Interviewer: Which residue stands out at this site?

Designer: A phenylalanine on one of the target's helices, surrounded by nonpolar binder side chains. Nearby, a target strand pairs with a binder strand.

Interviewer: The target is a LysR substrate-binding domain-containing protein from Gammaproteobacteria, possibly just one domain of it: SADIDTQILLIETLALVVSRHHPLAKQMAIDLPTLNAQSLVLLSREFATREQIEHYCRQHDIAPNVLMEANSLSAVIEMVRHTQLTTLLPSNIAHNYDELVAITLAPSLLQRTAVLLQRKGAYQSAATNAFVALAHEVCSNTVESNALFFK

The starting design is a 68-residue minibinder: MKKPDSRIDKFLEELAERAIEELGLDEEDVSPDRIVIDGGAYIVIKDDMTKEEEKEIAEEFLEELENQ

Designer: Every structure and outcome here is computed, and none is measured. Each candidate carries swaps in the binder and is compared with the parent sequence, the best design up to that point.

Interviewer: In the binder's first helix, Ile8 rests against target Leu10, Glu12, Arg112 and Thr113, and Leu23 against target Ala130, Phe131 and Leu134. Evaluate Ile8Arg with Leu23Tyr: better, worse or equivalent?

Designer: A far worse binder, by prediction. Arg8 finds no lasting partner, and Tyr23 keeps only Ala130. A positive charge near target Arg112 may be unwelcome, but either swap could be responsible.

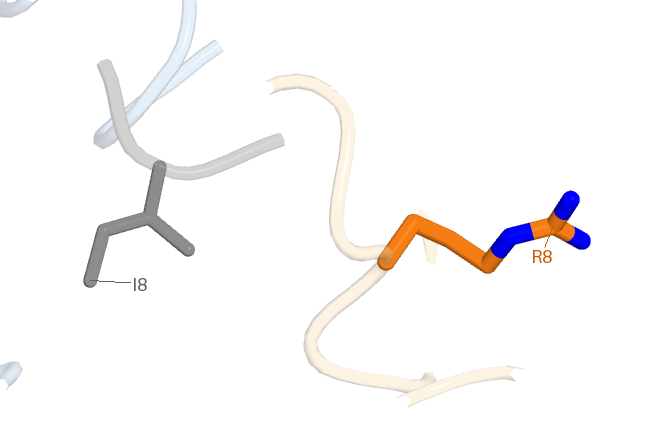
Ile8Arg, with the old binder laid onto the new pose, the old side chain gray and the new orange; target residues would be blue, but none is close enough to draw. Only one of the repeated predictions is pictured each time, with dashes for its possible hydrogen bonds; the discussion ignores those that don't recur across predictions.

Interviewer: Phe11, in the same helix, sits among target Leu9, Leu10, Ala114, Val138 and Cys139. How does Phe11Leu, again with Leu23Tyr, affect the bound state?

Designer: The modelled bound state is destabilised. Leu11 reaches only Val138 and Cys139, and Tyr23 misses Leu134. Leucine probably underfills the ring's pocket, though the tyrosine may share the blame.

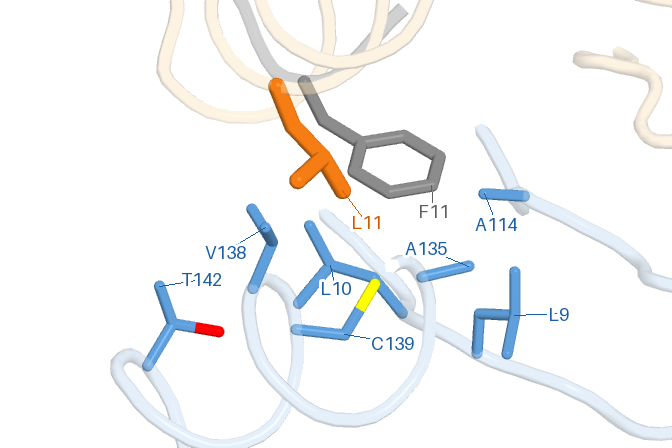
Phe11Leu among target Leu9, Leu10, Ala114, Val138 and Cys139.

Interviewer: Glu14, further along, leans on target Val138. True or false: Glu14Asp binds less tightly than the parent sequence.

Designer: False; predicted binding is roughly equal. The shorter aspartate only grazes Val138, which suggests that contact contributes little.

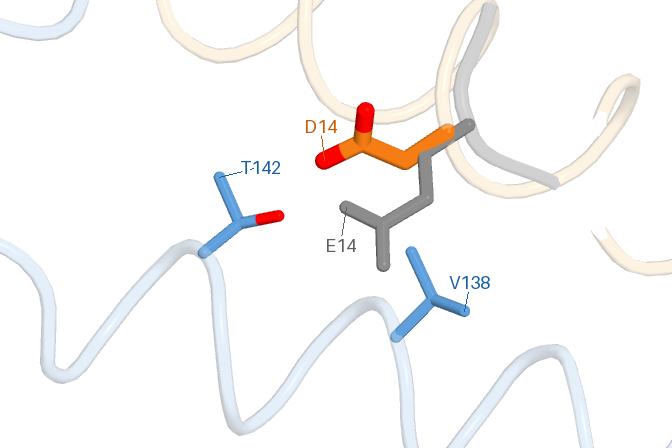
Glu14Asp beside target Val138 and Thr142.

Interviewer: Lys46, on the binder's second strand, pairs backbone to backbone with target Thr113. If I drop Lys46Glu from the panel, do I miss a better binder?

Designer: No, it is expected to bind about the same. The hydrogen bond survives the charge reversal, presumably because it involves only the main chain.

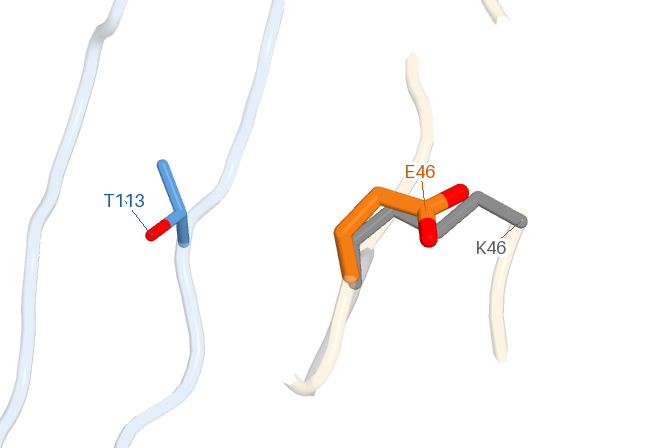
Lys46Glu next to target Thr113.

Interviewer: Asp5, in the binder's opening loop, touches target Phe47 and hydrogen-bonds to the side chain and backbone of Thr49. Helical Leu15 meets target Phe131, Leu134, Ala135 and Val138. Is Asp5Ser with Leu15Tyr better, worse or equivalent?

Designer: Worse, in the prediction. Ser5 loses those hydrogen bonds and just skims target Ala48 and Thr49. Tyr15 keeps leucine's neighbours and adds a hydrogen bond to the Phe131 backbone. The lost loop anchor is the likelier cause, although neither swap appears alone.

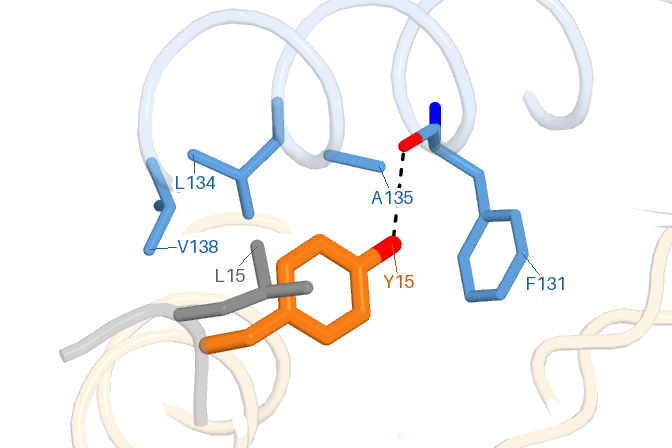
Leu15Tyr against target Phe131, Leu134, Ala135 and Val138.

Interviewer: Asp48, in the loop after the second strand, hardly reaches target Gln111. How would you characterise the impact of Asp48Asn?

Designer: The computed bound state is essentially unaltered. Asn48 lies against target Leu109 and hydrogen-bonds to the backbones of Leu109 and Gln111. Those bonds may simply replace ones to water.

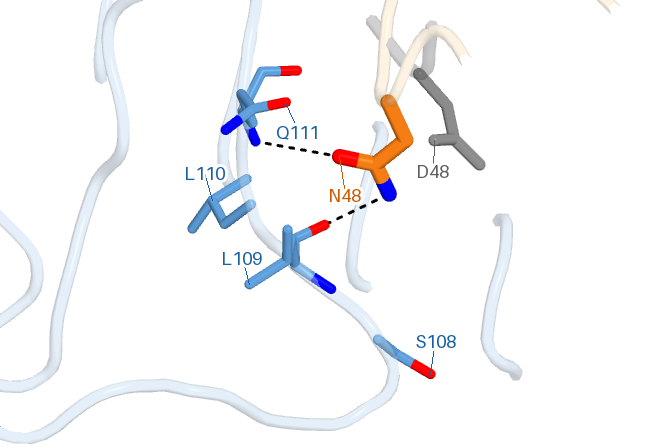
Asp48Asn near target Ser108, Leu109, Leu110 and Gln111.

Interviewer: On the second strand, Tyr42 rests on target Leu117 and pairs with its backbone, while Lys46 pairs with target Thr113. True or false: Tyr42Arg with Lys46Val binds less tightly.

Designer: False; it is predicted to bind more tightly, and becomes the parent sequence. Both positions keep their contacts, so these don't explain the gain. Elsewhere, binder Met49 picks up target Ile8. Valine favors strands and might steady the pairing, but Arg42 could equally deserve credit.

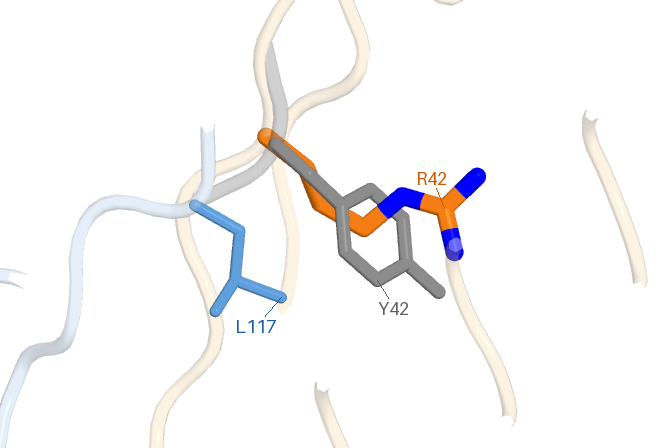
Tyr42Arg alongside target Leu117.

Interviewer: Arg7, in the first helix, touches target Thr142, and its backbone hydrogen-bonds to target Glu12. I'm tempted to drop Arg7Glu. Would I miss a better binder?

Designer: No, predicted binding is about the same. Glu7 keeps both contacts and adds target Leu10 and Asn146, but brings its negative charge close to Glu12. Those effects may cancel, or this side chain may matter little.

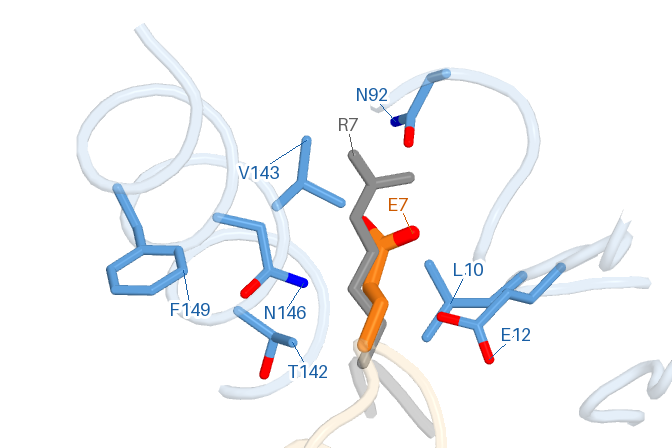
Arg7Glu near target Leu10, Glu12, Thr142 and Asn146.

Interviewer: Met49, in the loop after the second strand, lies across target Ile8, Thr113 and Val115. How do you rate Met49Tyr?

Designer: A better binder, as modelled, so Tyr49 joins Arg42 and Val46 in the parent sequence. It touches the same residues as methionine. A broad, rigid ring probably covers this largely nonpolar patch more effectively than a flexible chain.

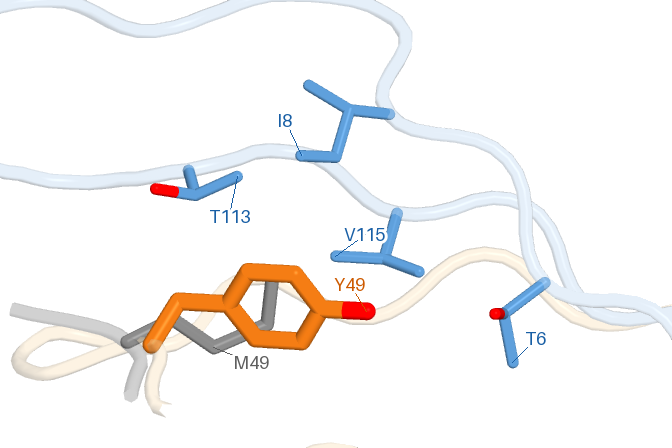
Met49Tyr over target Thr6, Ile8, Thr113 and Val115.

Interviewer: Ile43, on the second strand, contacts target Leu116 and Phe131. Phe61, in the second helix, contacts target Ile4, Leu117 and Gln118. What does Ile43Lys with Phe61Tyr do to the bound state?

Designer: It is strongly destabilised in the prediction. Lys43 leaves its nonpolar partners and takes over the backbone pairing with Leu117 from binder Arg42, while Tyr61 scarcely reaches Leu117. The strand may shift to avoid burying a charge, though the added hydroxyl could also contribute.

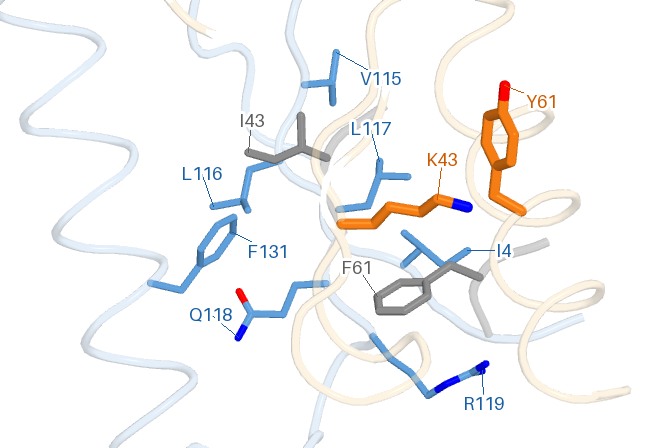
Ile43Lys and Phe61Tyr with target Ile4, Leu116, Leu117, Gln118 and Phe131.

Interviewer: Ile45, on that strand, sits against target Arg112 and Ala114, and Tyr49 covers target Ile8, Thr113 and Val115. True or false: Ile45Arg with Tyr49Arg binds less tightly.

Designer: True, it is predicted to bind far less tightly. Arg45 loses Ala114 and puts a like charge beside Arg112, and Arg49 loses Val115. The hydrogen bonds from binder Ser6 to target Arg112 and binder Glu54 to target Thr6 also disappear. Repulsion and poorer nonpolar packing are both plausible, and their shares are unknown.

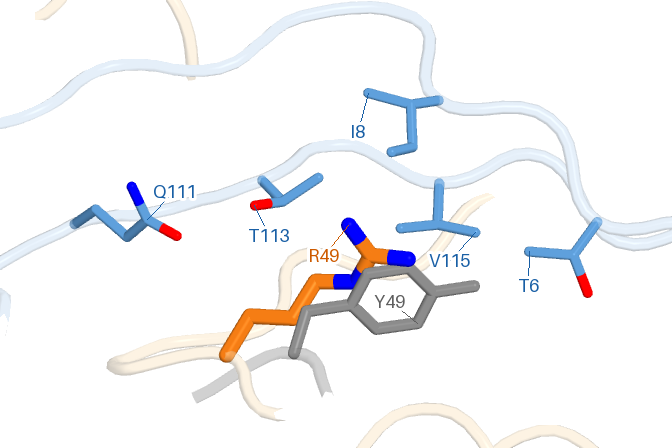
Tyr49Arg near target Ile8, Thr113 and Val115.

Interviewer: Glu63, in the second helix, has no persistent contact with the target. Would leaving out Glu63Lys cost me a better binder?

Designer: No, it should bind about the same, according to the prediction. Lys63 doesn't engage the target either, so the charge there probably matters little.

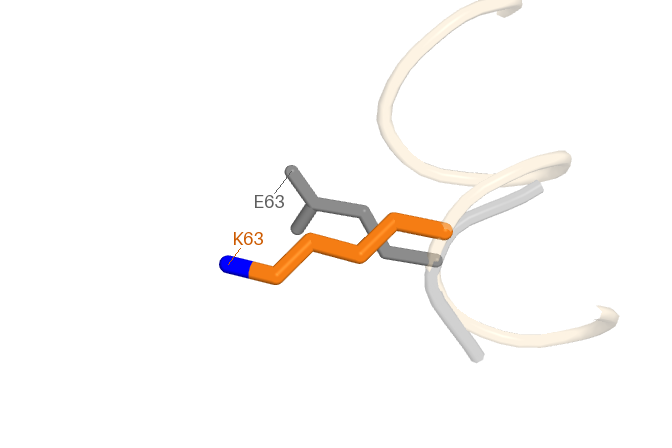
Glu63Lys, with no target residue near enough to draw.

Interviewer: Back to Leu15, against target Phe131, Leu134, Ala135 and Val138. Is Leu15Phe better, worse or equivalent?

Designer: Equivalent, as computed. The ring keeps the same partners, while binder Phe11 loses target Ala114 and binder Ala19 loses target Phe131. There seems to be room for an aromatic, with no net reward. That also points tentatively toward Asp5Ser as the problem in the Leu15Tyr candidate.

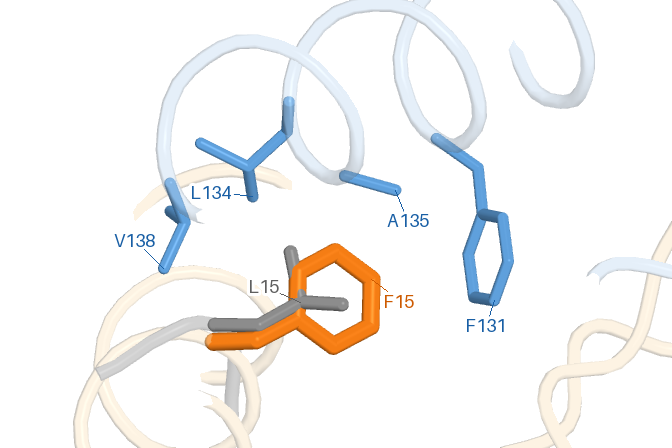
Leu15Phe against target Phe131, Leu134, Ala135 and Val138.

Interviewer: Arg7 still touches target Thr142 and bonds through its backbone to target Glu12. How would you describe the bound state with Arg7Met?

Designer: Its predicted stability is about unchanged. Met7 keeps the hydrogen bond and lies against target Leu10, Glu12, Thr142 and Asn146. With positive, negative and neutral side chains faring alike, the backbone is probably what counts.

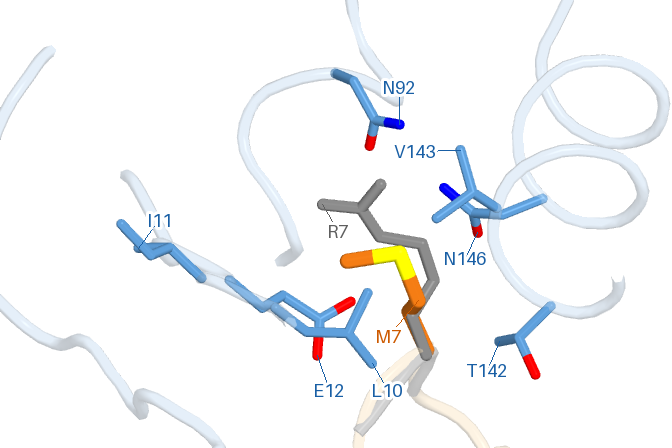
Arg7Met near target Leu10, Glu12, Thr142 and Asn146.

Interviewer: Glu54, in the second helix, touches and hydrogen-bonds to target Thr6. True or false: Glu54Ile binds less tightly than the parent sequence.

Designer: True, predicted binding is weaker. Ile54 contacts target Thr6 and Val115 but cannot make the hydrogen bond, and binder Ile57 loses its hold on Val115. The swap appears to give up a polar interaction for packing that a neighbour already supplied.

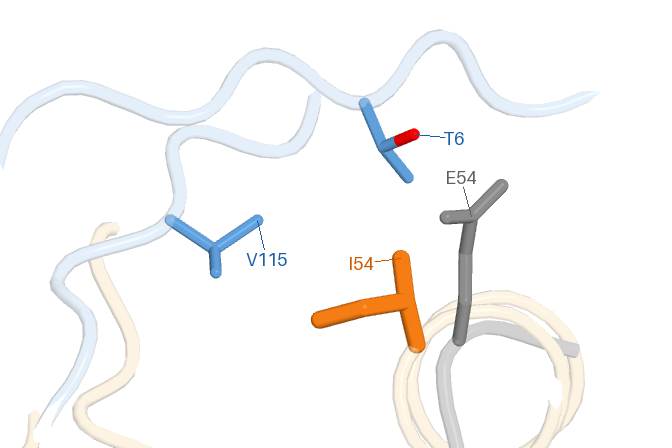
Glu54Ile beside target Thr6 and Val115.

Interviewer: In the binder's loops, Pro4 just brushes target Ala48, and Asp47 hydrogen-bonds to target His55. Suppose I drop Pro4Leu with Asp47Trp. Am I missing a better binder?

Designer: No, its expected binding is about the same. Leu4 settles among target Leu43, Phe47, Thr49, Leu73, Pro90 and Ile93. Trp47 trades the hydrogen bond for packing against target Glu51, Gln52, His55 and Arg112. Meanwhile, binder Lys2 and Lys3 lose hydrogen bonds to the backbones of target Arg45 and Glu46, although Lys2 gains one with Glu46. Rearranging the loop may offset the extra packing.

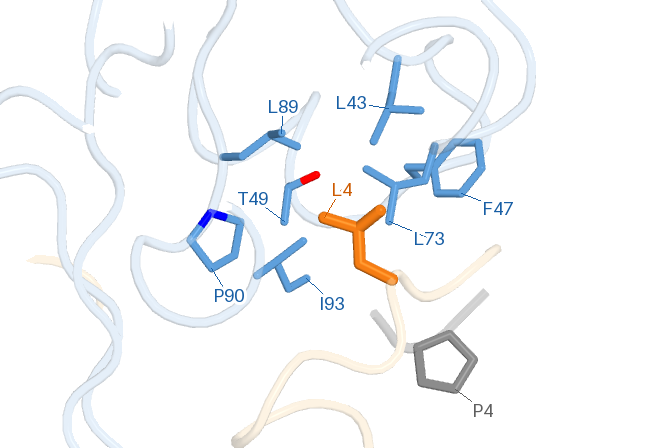
Pro4Leu, with the old binder laid onto the new pose, among target Leu43, Phe47, Thr49, Leu73, Pro90 and Ile93.

Interviewer: Asp5 now touches target Phe47, Thr49 and Phe150, and hydrogen-bonds to Ala48 and Thr49. Leu65, in the second helix, rests on target Arg119. What is your evaluation of Asp5Arg with Leu65Met?

Designer: A worse binder, by prediction. Arg5 holds no stable contact, Met65 only grazes Arg119, and binder Lys2 lets go of target Arg45, Glu46 and Ala48. As with serine, removing the aspartate seems to loosen the loop, though both of those candidates carry another swap.

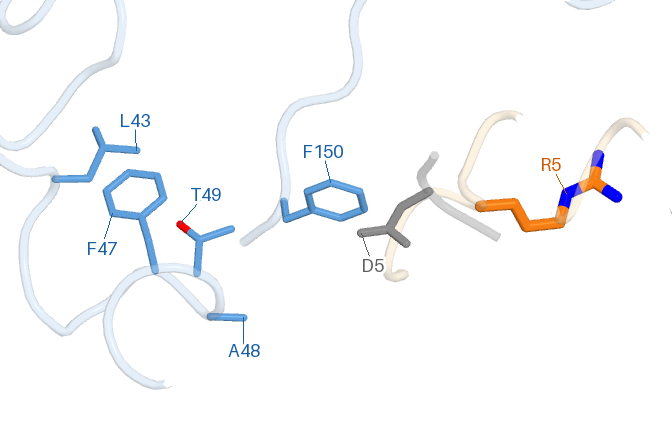
Asp5Arg near target Phe47, Ala48, Thr49 and Phe150.

Interviewer: Which design comes out best overall?

Designer: The one carrying Tyr42Arg, Lys46Val and Met49Tyr. It is predicted to bind better than the starting design, with a confidently modelled interface.

Its sequence is: MKKPDSRIDKFLEELAERAIEELGLDEEDVSPDRIVIDGGARIVIVDDYTKEEEKEIAEEFLEELENQ

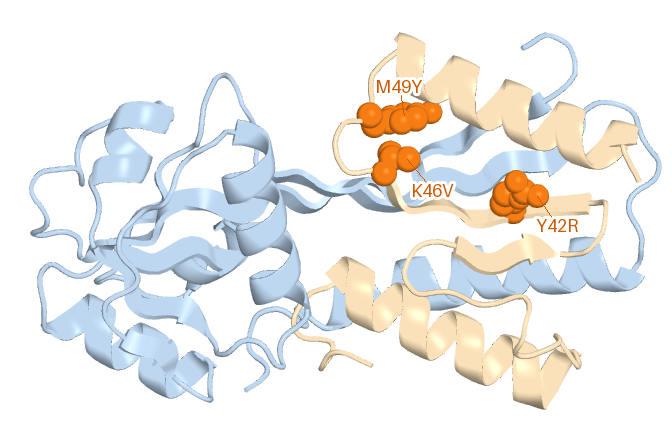
The whole final complex, with the target pale blue, the binder pale orange and the side chains that differ from the start as orange spheres.

Interviewer: So what does this target want from a binder?

Designer: The predictions favor a binder strand paired with target Thr113, Val115 and Leu117, with nonpolar side chains alongside. Binder Phe11 fills the pocket by target Leu9 and Cys139, while leucine or phenylalanine at binder position 15, together with Leu23 and Ile43, covers target Phe131. Binder Ile8 and Ile45 sit by target Arg112, and Phe61 by target Ile4. The clearest single gain is tyrosine at binder position 49, over target Ile8 and Val115. Arg42 and Val46 are favored as a pair.

They also favor keeping the polar anchors: binder Glu54 to target Thr6 and, less certainly, binder Asp5 to target Thr49. Binder positions 7, 14, 48 and 63 tolerate the swaps tried, and extra contacts alone promise no gain. Avoid positive charges in place of the isoleucines at binder positions 8, 43 and 45, and be wary of shrinking Phe11 or enlarging Leu23, remembering that these warnings all come from paired swaps.